# Recognizing a charged helical face on a phage DNA binding protein

A surface that mixes charged and nonpolar side chains poses a double problem: a partner must shield the nonpolar groups from water while compensating every charge it buries. Here that surface is a mostly helical, largely acidic site on a DNA binding protein from an unclassified Caudoviricetes phage, and the binder is a nanobody. All structures and binding effects are computed estimates that await experimental confirmation.

Target sequence, possibly a single domain: MSEQTPYPQNRRLADARDDILTVHEFLDWCESQDIVLATPDDRDRLVKISEDTVTLVERSFGIDSAAVEAERRAMLESLRRPA

Starting nanobody: DVQLQASGGGSVQAGGSLRLSCVASQNIFSFRIMGWYRQVPGSQRERVALIAYGSAKYAGSVEGRFTISRDNAKNSIYLQMNNLKPEDSAVYYCRAKGYGTYWGQGTQVTVSS

The two are predicted to dock like this:
Amino acid sequence: MSEQTPYPQNRRLADARDDILTVHEFLDWCESQDIVLATPDDRDRLVKISEDTVTLVERSFGIDSAAVEAERRAMLESLRRPA
Amino acid sequence: DVQLQASGGGSVQAGGSLRLSCVASQNIFSFRIMGWYRQVPGSQRERVALIAYGSAKYAGSVEGRFTISRDNAKNSIYLQMNNLKPEDSAVYYCRAKGYGTYWGQGTQVTVSS
């Protein structure tokens, strides 16, 4: 028997919070140095990533940003509507 | 596109208090990381405070004196600055990180001894 906690994506965020913020500090430093994230295209030329860095970092920690948004919306709705 | 408008700066004597406000042009519900930075002419911007993922973090020089807060209903974040010191004098900028990175225009804080 497994018990699913409400809002598991937000729990993963909370558990990884300090590590996620540390990665963002590094990325902010990169930006200040004109260092960007890029991937090669079909011709092996480097192209700046189009993905938002918040989404990218969350994904690297196994967190689905869209699911986080859905859970946060559900949390807010539950506060306005007592069960 | 998100626009951030910072306000609430001004001149105070050392030991005084100010409250900065940053109002977003859109709903801030989706911003994971919001914060305040400051800059003295000739120096790089430094992080003062951030509110992210359910917690707040502060630069050591302001910890215990400054409080960041977030009000999603007013699309705003705030910086309560108590026991101000002359070294807190700077232009203060708010920043939001979510689907993009956005900076507000600065608001001047001047603390005289």
């Amino acid at each position: 028997m497994s018990e699913q906690t409400p809002y598991p994506q937000n729990r993963r965020l909370a558990d990884a919070r300090d590590d996620i913020l540390t990665v963002h500090e590094f990325l902010d430093w990169c930006e200040s140095q004109d260092i960007v994230l890029a991937t090669p295209d079909d011709r092996d030329r480097l192209v700046k990533i189009s993905e938002d860095t918040v989404t990218l970092v969350e994904r690297s920690f196994g967190i689905d940003s869209a699911a986080v948004e859905a859970e946060r919306r559900a949390m807010l709705e539950s506060l306005r509507r007592p069960a | 596109d998100v626009q951030l408008q910072a306000s609430g700066g001004g001149s105070v004597q050392a030991g005084g208090s100010l409250r900065l406000s940053c109002v977003a042009s859109q709903n801030i519900f989706s911003f994971r990381i919001m914060g305040w930075y400051r800059q003295v002419p000739g120096s790089q911007r430094e992080r003062v405070a951030l509110i992210a993922y359910g917690s707040a973090k502060y630069a050591g020089s302001v910890e215990g004196r400054f409080t960041i807060s977030r009000d999603n209903a007013k699309n705003s974040i705030y910086l309560q600055m108590n026991n101000l010191k002359p070294e807190d004098s700077a232009v203060y900028y708010c920043r939001a990180k979510g689907y993009g990175t956005y900076w507000g225009q600065g608001t001047q804080v001047t603390v005289s001894s």

Numbering runs sequentially along each chain and follows no antibody scheme. Substitutions always belong to the binder, and each step is compared with the baseline, the best design so far.

## 1. p.Phe31Leu + p.Tyr53Ala + p.Lys97Arg

In CDR2, Tyr53 lies against target Leu13, Arg17, Ile20 and Leu21, hydrogen-bonding to Glu58 and, through its backbone, Arg17. Lys97 in CDR3 engages target His24, Asp28 and Val54, while Phe31 in CDR1 has no steady partner.

With these substitutions, predicted binding comes out weaker. Ala53 touches only target Arg17, Arg97 keeps His24 and Asp28, and Leu31 remains unengaged. Stripping the ring from a nonpolar patch is the likeliest cost.

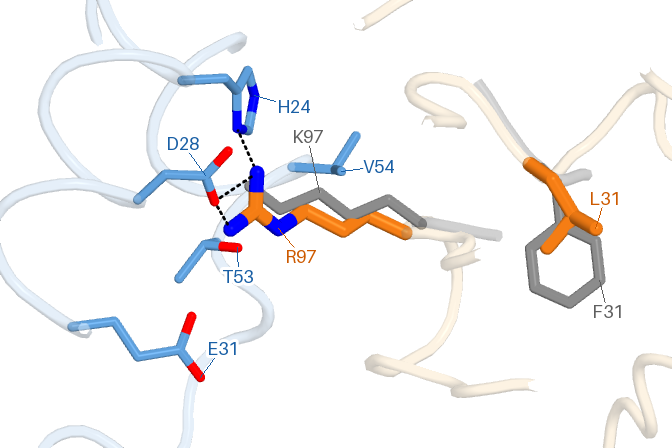
Binder p.Lys97Arg and p.Phe31Leu (old side chains gray, new orange) are shown with target His24, Asp28 and Val54 (blue). Only one of the repeated predictions is pictured each time, with dashes for its possible hydrogen bonds; a bond that most other predictions lack is treated as absent in the text.

## 2. p.Ser30Thr + p.Leu50Ala + p.Tyr99Phe

Ser30 hydrogen-bonds to target Glu69, Leu50 rests on Leu21, and Tyr99 grazes Asp52 and Glu69.

The variant is predicted to be affinity-neutral. Thr30 leans on target Glu69, Phe99 on Ser65 and Glu69, and Ala50 loses contact. The lost interactions may be minor or offset by the new packing.

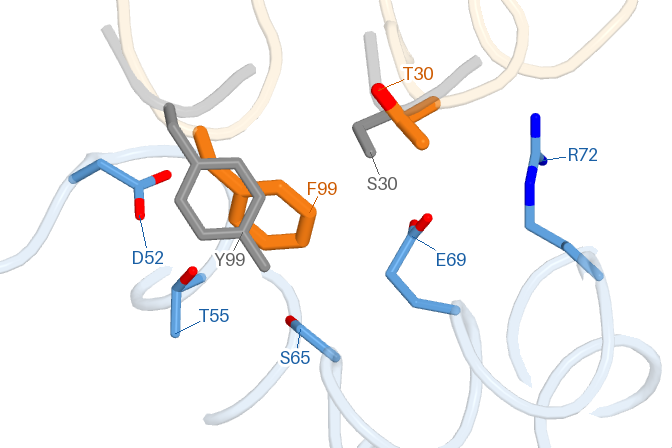
Binder p.Tyr99Phe and p.Ser30Thr appear with target Ser65 and Glu69.

## 3. p.Phe29Ser + p.Lys57Arg

Phe29 covers target Arg72 and Arg73, with a backbone hydrogen bond to Arg72. Lys57 pairs with target Asp18 and touches Leu21.

No net effect on binding follows in the model. Ser29 keeps only the backbone bond, while Arg57 pairs with target Glu25 and hydrogen-bonds to Thr22 and the Asp18 backbone. Gains and losses may cancel.

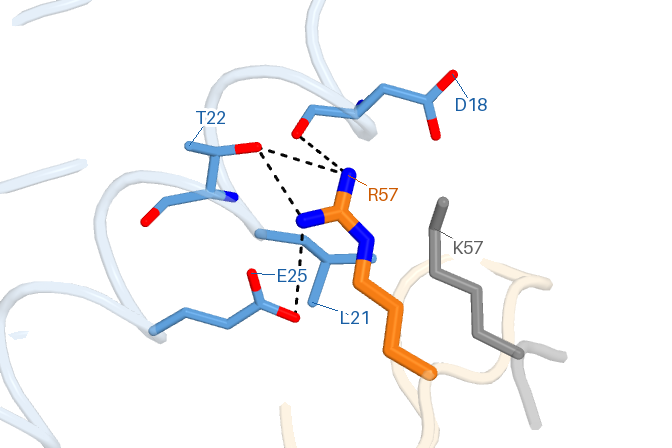
Binder p.Lys57Arg appears with target Asp18, Leu21, Thr22 and Glu25.

## 4. p.Phe29Leu + p.Gly98Arg

Phe29 again starts on target Arg72 and Arg73, and Gly98 only brushes Asp52 and Val54.

Relative to the baseline, predicted binding deteriorates. Leu29 meets target Arg72 and Leu76 without the backbone bond, which Ser30's lost bond to Glu69 may compound. Yet Arg98 forms salt bridges with target Asp52 and Glu69, so added ion pairs do not guarantee a gain.

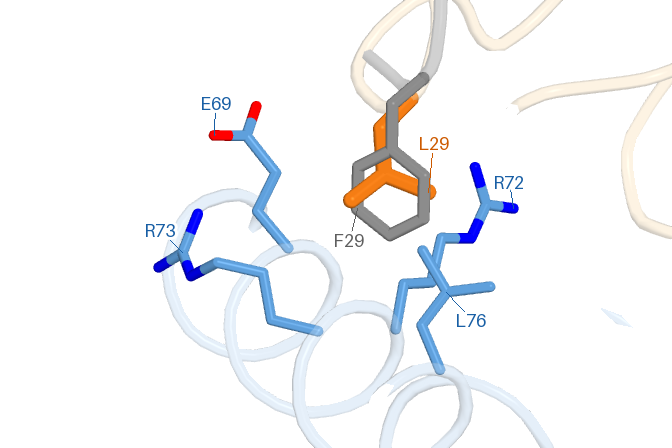
Binder p.Phe29Leu appears with target Arg72, Arg73 and Leu76.

## 5. p.Phe29Tyr + p.Arg32Tyr + p.Tyr53Leu

Arg32 in CDR1 bridges target Glu58 and Glu69 and lies along Val54 and Val68. Phe29 sits on target Arg72, and Tyr53 on the nonpolar patch.

Predicted binding comes out far weaker, and the variant cannot be placed reliably on the target. Removing a bridging cation together with the Tyr53 ring is a plausible cause, though their shares are unknown.

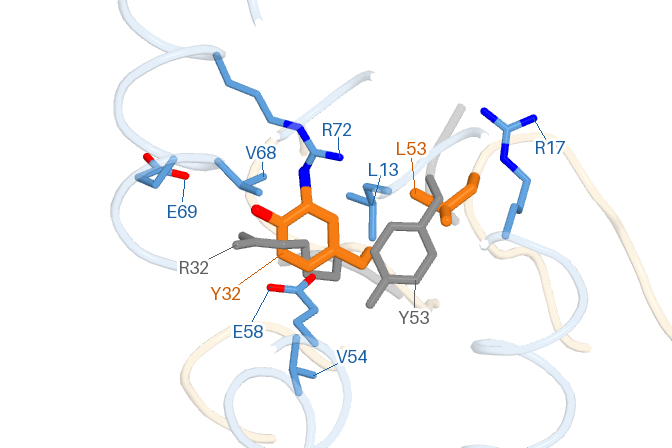
Binder p.Arg32Tyr and p.Tyr53Leu appear with target Leu13, Arg17, Glu58 and Glu69.

## 6. p.Ser55Thr + p.Lys97Arg

Ser55 in CDR2 touches target Arg17. Lys97 pairs with target Asp28, hydrogen-bonds to His24 and contacts Val54.

The pair is predicted to be affinity-enhancing and becomes the baseline. Thr55 hydrogen-bonds to target Arg17. Arg97 retains target Asp28 and Val54 and trades His24 for Thr53, while framework Arg47 also reaches Asp28. A broad guanidinium group may suit this acidic spot, although either substitution could supply the gain.

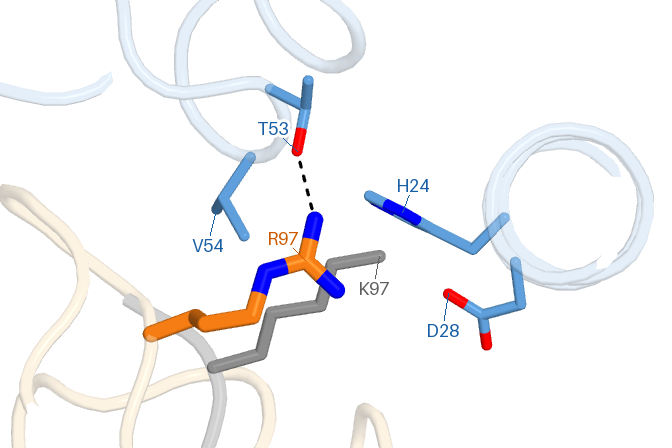
Binder p.Lys97Arg appears with target His24, Asp28, Thr53 and Val54.

## 7. p.Ile33Val + p.Arg97Met

Ile33 in CDR1 rests on target His24 and Val54, and Arg97 engages Asp28, Thr53 and Val54.

The modelled result is impaired binding. Val33 keeps both partners, but Met97 merely skims target His24 and Val54. Methionine offers length without charge, so the missing salt bridge is the probable cause.

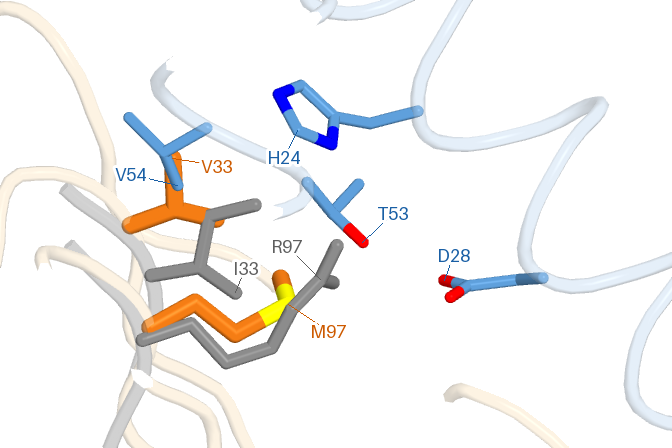
Binder p.Arg97Met and p.Ile33Val appear with target His24, Asp28 and Val54.

## 8. p.Ile33Val + p.Thr101Tyr

Ile33 contacts target His24 and Val54, while Thr101 in CDR3 hydrogen-bonds to Asp52.

Predicted binding deteriorates sharply. Val33 again keeps its partners, Tyr101 finds none, and Tyr99 loses its bonds to the target backbone at Ser65 and Ala66. The bulky ring may disturb CDR3, but the contacts do not settle the cause.

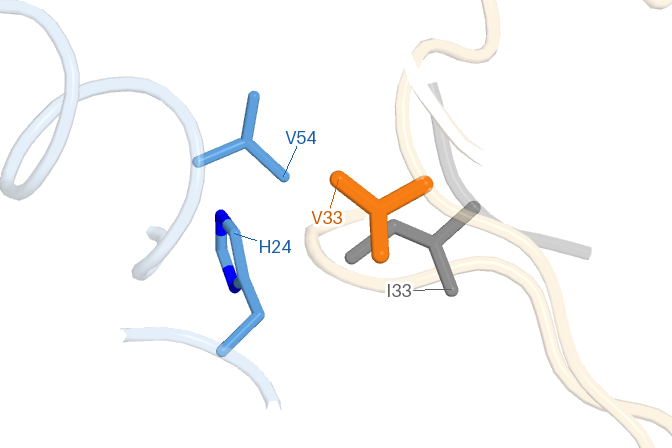
Binder p.Ile33Val appears with target His24 and Val54.

## 9. p.Arg32His + p.Tyr53Trp + p.Arg95Tyr

Arg32 pairs with target Glu58 and Glu69, Arg95 in CDR3 pairs with Glu31, and Tyr53 covers the nonpolar patch.

Binding is predicted to be much weaker, and no dependable pose emerges. Histidine is shorter than arginine and mostly neutral, and tyrosine is uncharged, so the target's carboxylates presumably lose their partners. Tryptophan's own effect cannot be separated.

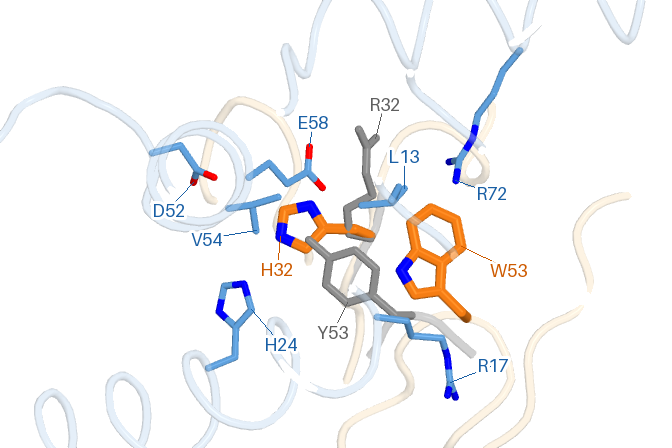
Binder p.Arg32His and p.Tyr53Trp, laid onto the earlier design's pose, appear with target Leu13, Arg17 and Glu58.

## 10. p.Tyr53Leu + p.Gly98Gln

Tyr53 spans target Leu13, Arg17, Ile20 and Leu21 and bonds to Glu58. Gly98 lightly touches target Asp52 and Val54.

The prediction classes this variant as affinity-reducing. Leu53 retains only target Leu13, and Gln98 adds little. Nonpolar character alone seems unable to replace tyrosine's broad ring and hydroxyl.

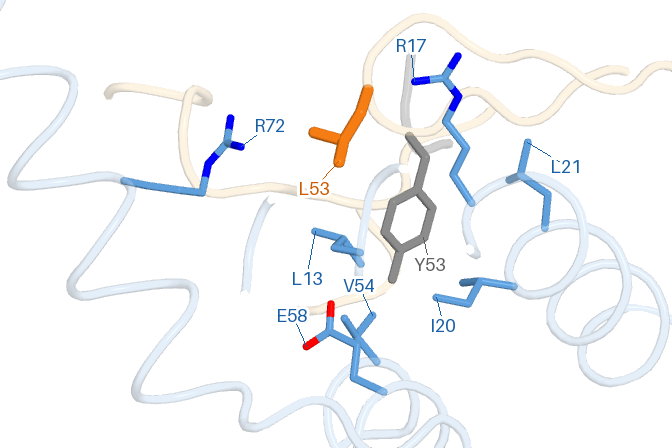
Binder p.Tyr53Leu appears with target Leu13, Arg17, Ile20, Leu21 and Glu58.

## 11. p.Ser30Asp + p.Arg97Thr

Ser30 now rests against target Glu69, and Arg97 engages Asp28, Thr53 and Val54.

Impaired binding follows in the model. Thr97 keeps only target Val54, while Asp30 pairs with Arg73 but sits near the like charge of Glu69. Both repulsion and the lost Asp28 bridge could contribute.

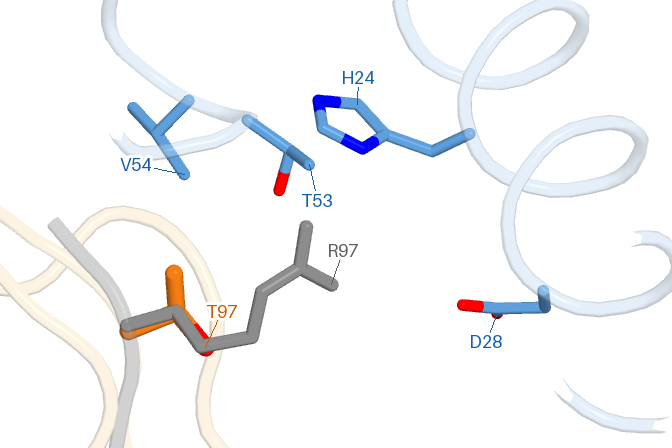
Binder p.Arg97Thr appears with target Asp28, Thr53 and Val54.

## 12. p.Thr55Tyr + p.Gly100Lys

Binder Thr55 hydrogen-bonds to target Arg17, and Gly100 in CDR3 grazes Asp52.

Predicted binding falls far below the baseline. Tyr55 exchanges the hydrogen bond for packing against target Arg17 and Leu21, and Lys100 forms no salt bridge. Binder Arg47 also loses target Asp28, suggesting that the added bulk shifts the wider fit.

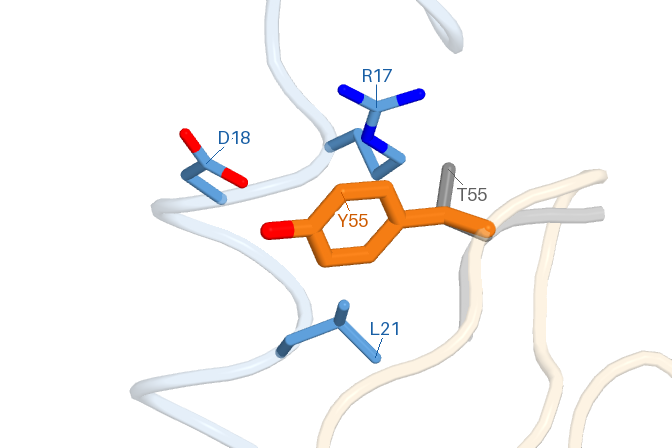
Binder p.Thr55Tyr, with the old binder laid onto the new pose, appears with target Arg17, Asp18 and Leu21.

## 13. p.Ser30Asn + p.Tyr53Phe

Ser30 touches target Glu69, while Tyr53 combines nonpolar packing with a hydrogen bond to Glu58.

Predicted binding comes out far weaker. Asn30 has no steady partner, and Phe53 keeps target Leu13 and Arg17 but loses Ile20, Leu21 and both hydrogen bonds. The hydroxyl may hold the ring in position, though Asn30 could share the cost.

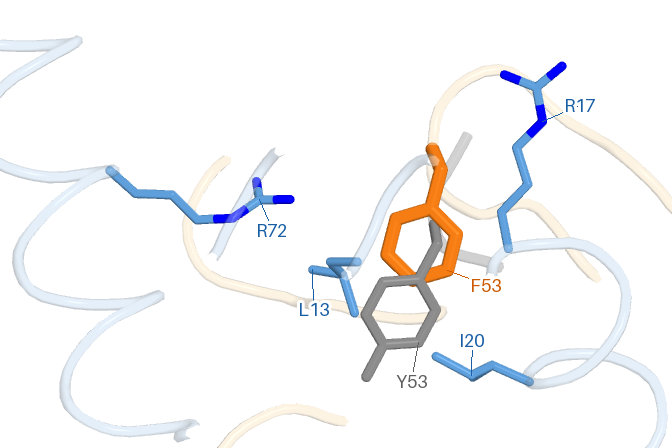
Binder p.Tyr53Phe, with the old binder laid onto the new pose, appears with target Leu13, Arg17 and Ile20.

## 14. p.Ser30Gly + p.Gly100Arg

Ser30 lies against target Glu69, and Gly100 sits at the fringe of Asp52.

The pair is affinity-reducing in the model. Gly30 loses contact and Arg100 gains no firm partner. Binder Arg97 switches from target Asp28 to Asp52, and Arg47 loses Glu25, so the existing ion pairs may have been unsettled.

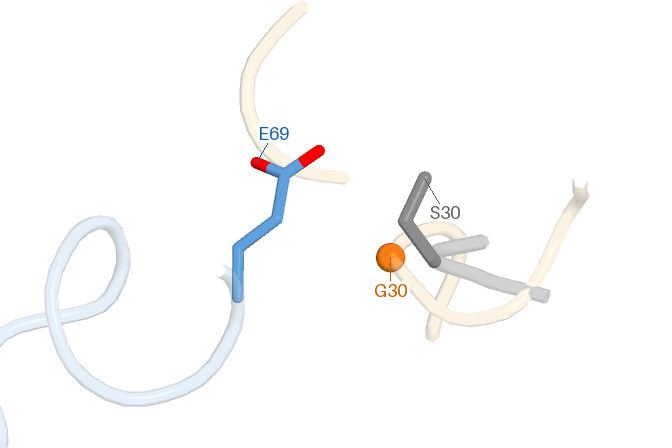
Binder p.Ser30Gly appears with target Glu69.

## 15. p.Arg32Ser + p.Arg95Tyr

Arg32 bridges target Glu58 and Glu69, and Arg95 pairs with Glu31.

A severe impairment of binding is predicted, with no trustworthy pose. Tyr53 is intact this time, which suggests that at least one of these arginines is important in its own right.

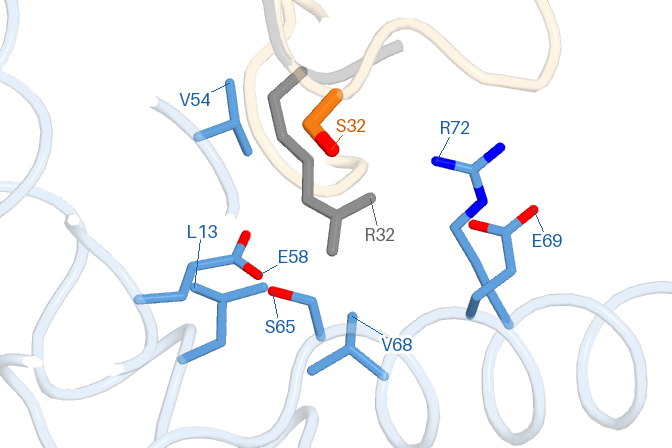
Binder p.Arg32Ser appears with target Val54, Glu58, Val68 and Glu69.

## 16. p.Ser30Tyr + p.Tyr99Ser

Ser30 touches target Glu69. Tyr99 lies along target Ser65, Ala66 and Glu69, hydrogen-bonding to the backbone of the first two.

Predicted binding persists essentially unchanged. Tyr30 spreads over target Glu69, Arg72, Arg73 and Leu76, while Ser99 bonds to Glu69 through both side chain and backbone. These new contacts apparently make up for the ring lost at position 99.

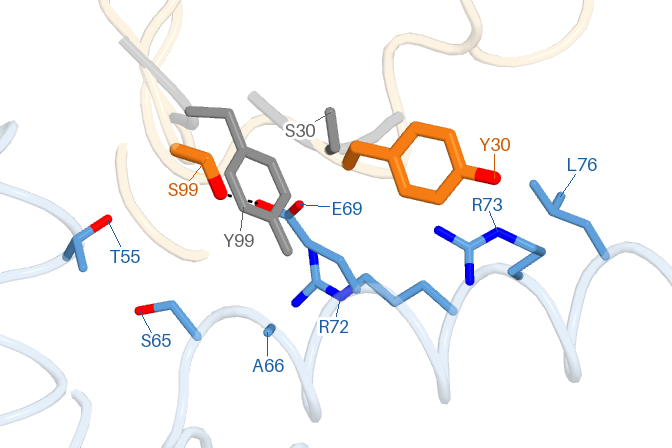
Binder p.Tyr99Ser and p.Ser30Tyr appear with target Ser65, Ala66, Glu69 and Arg72.

## 17. p.Gly98Met + p.Tyr99Ser + p.Thr101Asp

Within CDR3, Gly98 brushes target Asp52 and Val54, Tyr99 bonds to the Ser65 and Ala66 backbone, and Thr101 bonds to Asp52.

Predicted binding comes out stronger, and all three substitutions enter the baseline. Met98 packs against target Glu69 while Ser99 hydrogen-bonds to it, and Asp101 has no steady partner. Elsewhere, Phe29 gains target Met75 and Tyr53 gains His24. The loop may now fit better around Glu69, but no substitution is isolated.

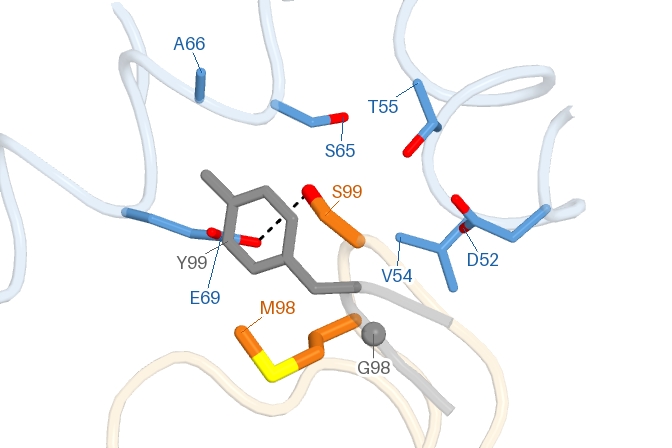
Binder p.Tyr99Ser and p.Gly98Met appear with target Ser65, Ala66 and Glu69.

## 18. p.Phe31Tyr + p.Tyr53Phe + p.Ser99Gly

Phe31 grazes target Arg72, and Ser99 bonds to Glu69. Tyr53 covers target Leu13, Ile20, Leu21 and His24 and bonds to Arg17 and Glu58.

The variant is predicted to be strongly affinity-reducing. Phe53 leaves the patch for target Arg72, which Tyr31 also contacts, and Gly99 loses Glu69. The displaced ring again suggests that the hydroxyl positions Tyr53, although losing Ser99 may also matter.

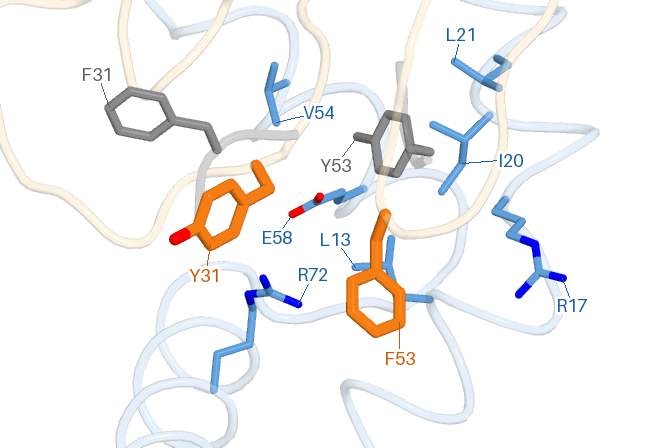
Binder p.Tyr53Phe and p.Phe31Tyr appear with target Leu13, Ile20, Glu58 and Arg72.

## 19. p.Phe31Met + p.Leu50His

Phe31 makes only glancing contact with target Arg72, as Leu50 now does with Asp28.

Enhanced binding follows in the model, and both substitutions are kept. Met31 remains peripheral, while His50 hydrogen-bonds to target Glu25 and binder Lys57 loses its bridge to that residue. A donor plausibly suits this acidic spot better than leucine, though Met31 may contribute.

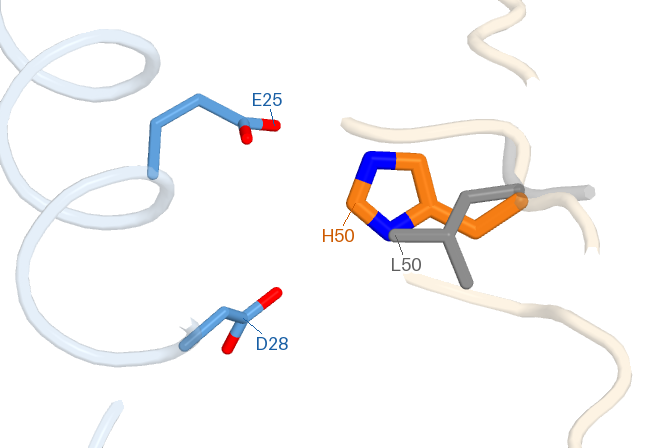
Binder p.Leu50His appears with target Glu25 and Asp28.

## The resulting design and what the target wants

The best design carries p.Phe31Met + p.Leu50His + p.Ser55Thr + p.Lys97Arg + p.Gly98Met + p.Tyr99Ser + p.Thr101Asp. It is predicted to bind far better than the start, with a confidently modelled interface.

Final nanobody: DVQLQASGGGSVQAGGSLRLSCVASQNIFSMRIMGWYRQVPGSQRERVAHIAYGTAKYAGSVEGRFTISRDNAKNSIYLQMNNLKPEDSAVYYCRARMSGDYWGQGTQVTVSS

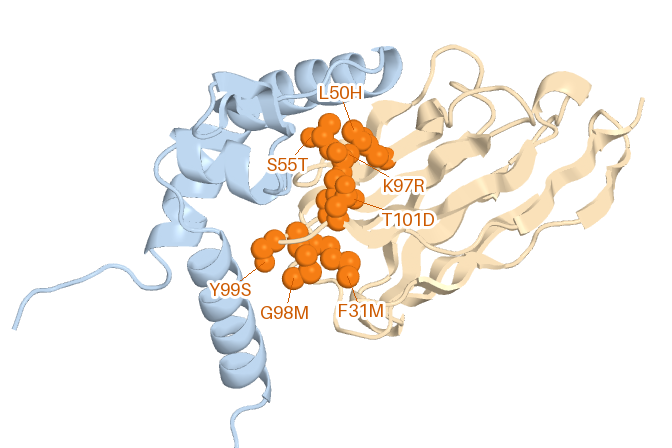
The final complex shows the target in pale blue, the binder in pale orange, and side chains that differ from the start as orange spheres.

The predictions favor tyrosine at binder position 53, with its ring on target Leu13, Ile20, Leu21 and His24 and its hydroxyl available to Glu58. Around it they favor arginines facing the target's carboxylates: Arg32 to Glu58 and Glu69, Arg95 to Glu31, Arg97 to Asp28, and Arg47, never varied, to Glu25 and Asp28.

Compact hydrogen-bonding side chains complete the modelled fit: His50 for target Glu25, Thr55 for Arg17, and Ser99, beside Met98, for Glu69. Phe29 and Ile33 add nonpolar packing.

The predictions argue against replacing Tyr53 or removing the charges at 32, 95 and 97. They also discourage large rings at 55 and 101, and extra cations at 98 and 100, however acidic the surroundings. Because substitutions always come in groups, these preferences are inferences, best supported where a result recurs with different companions.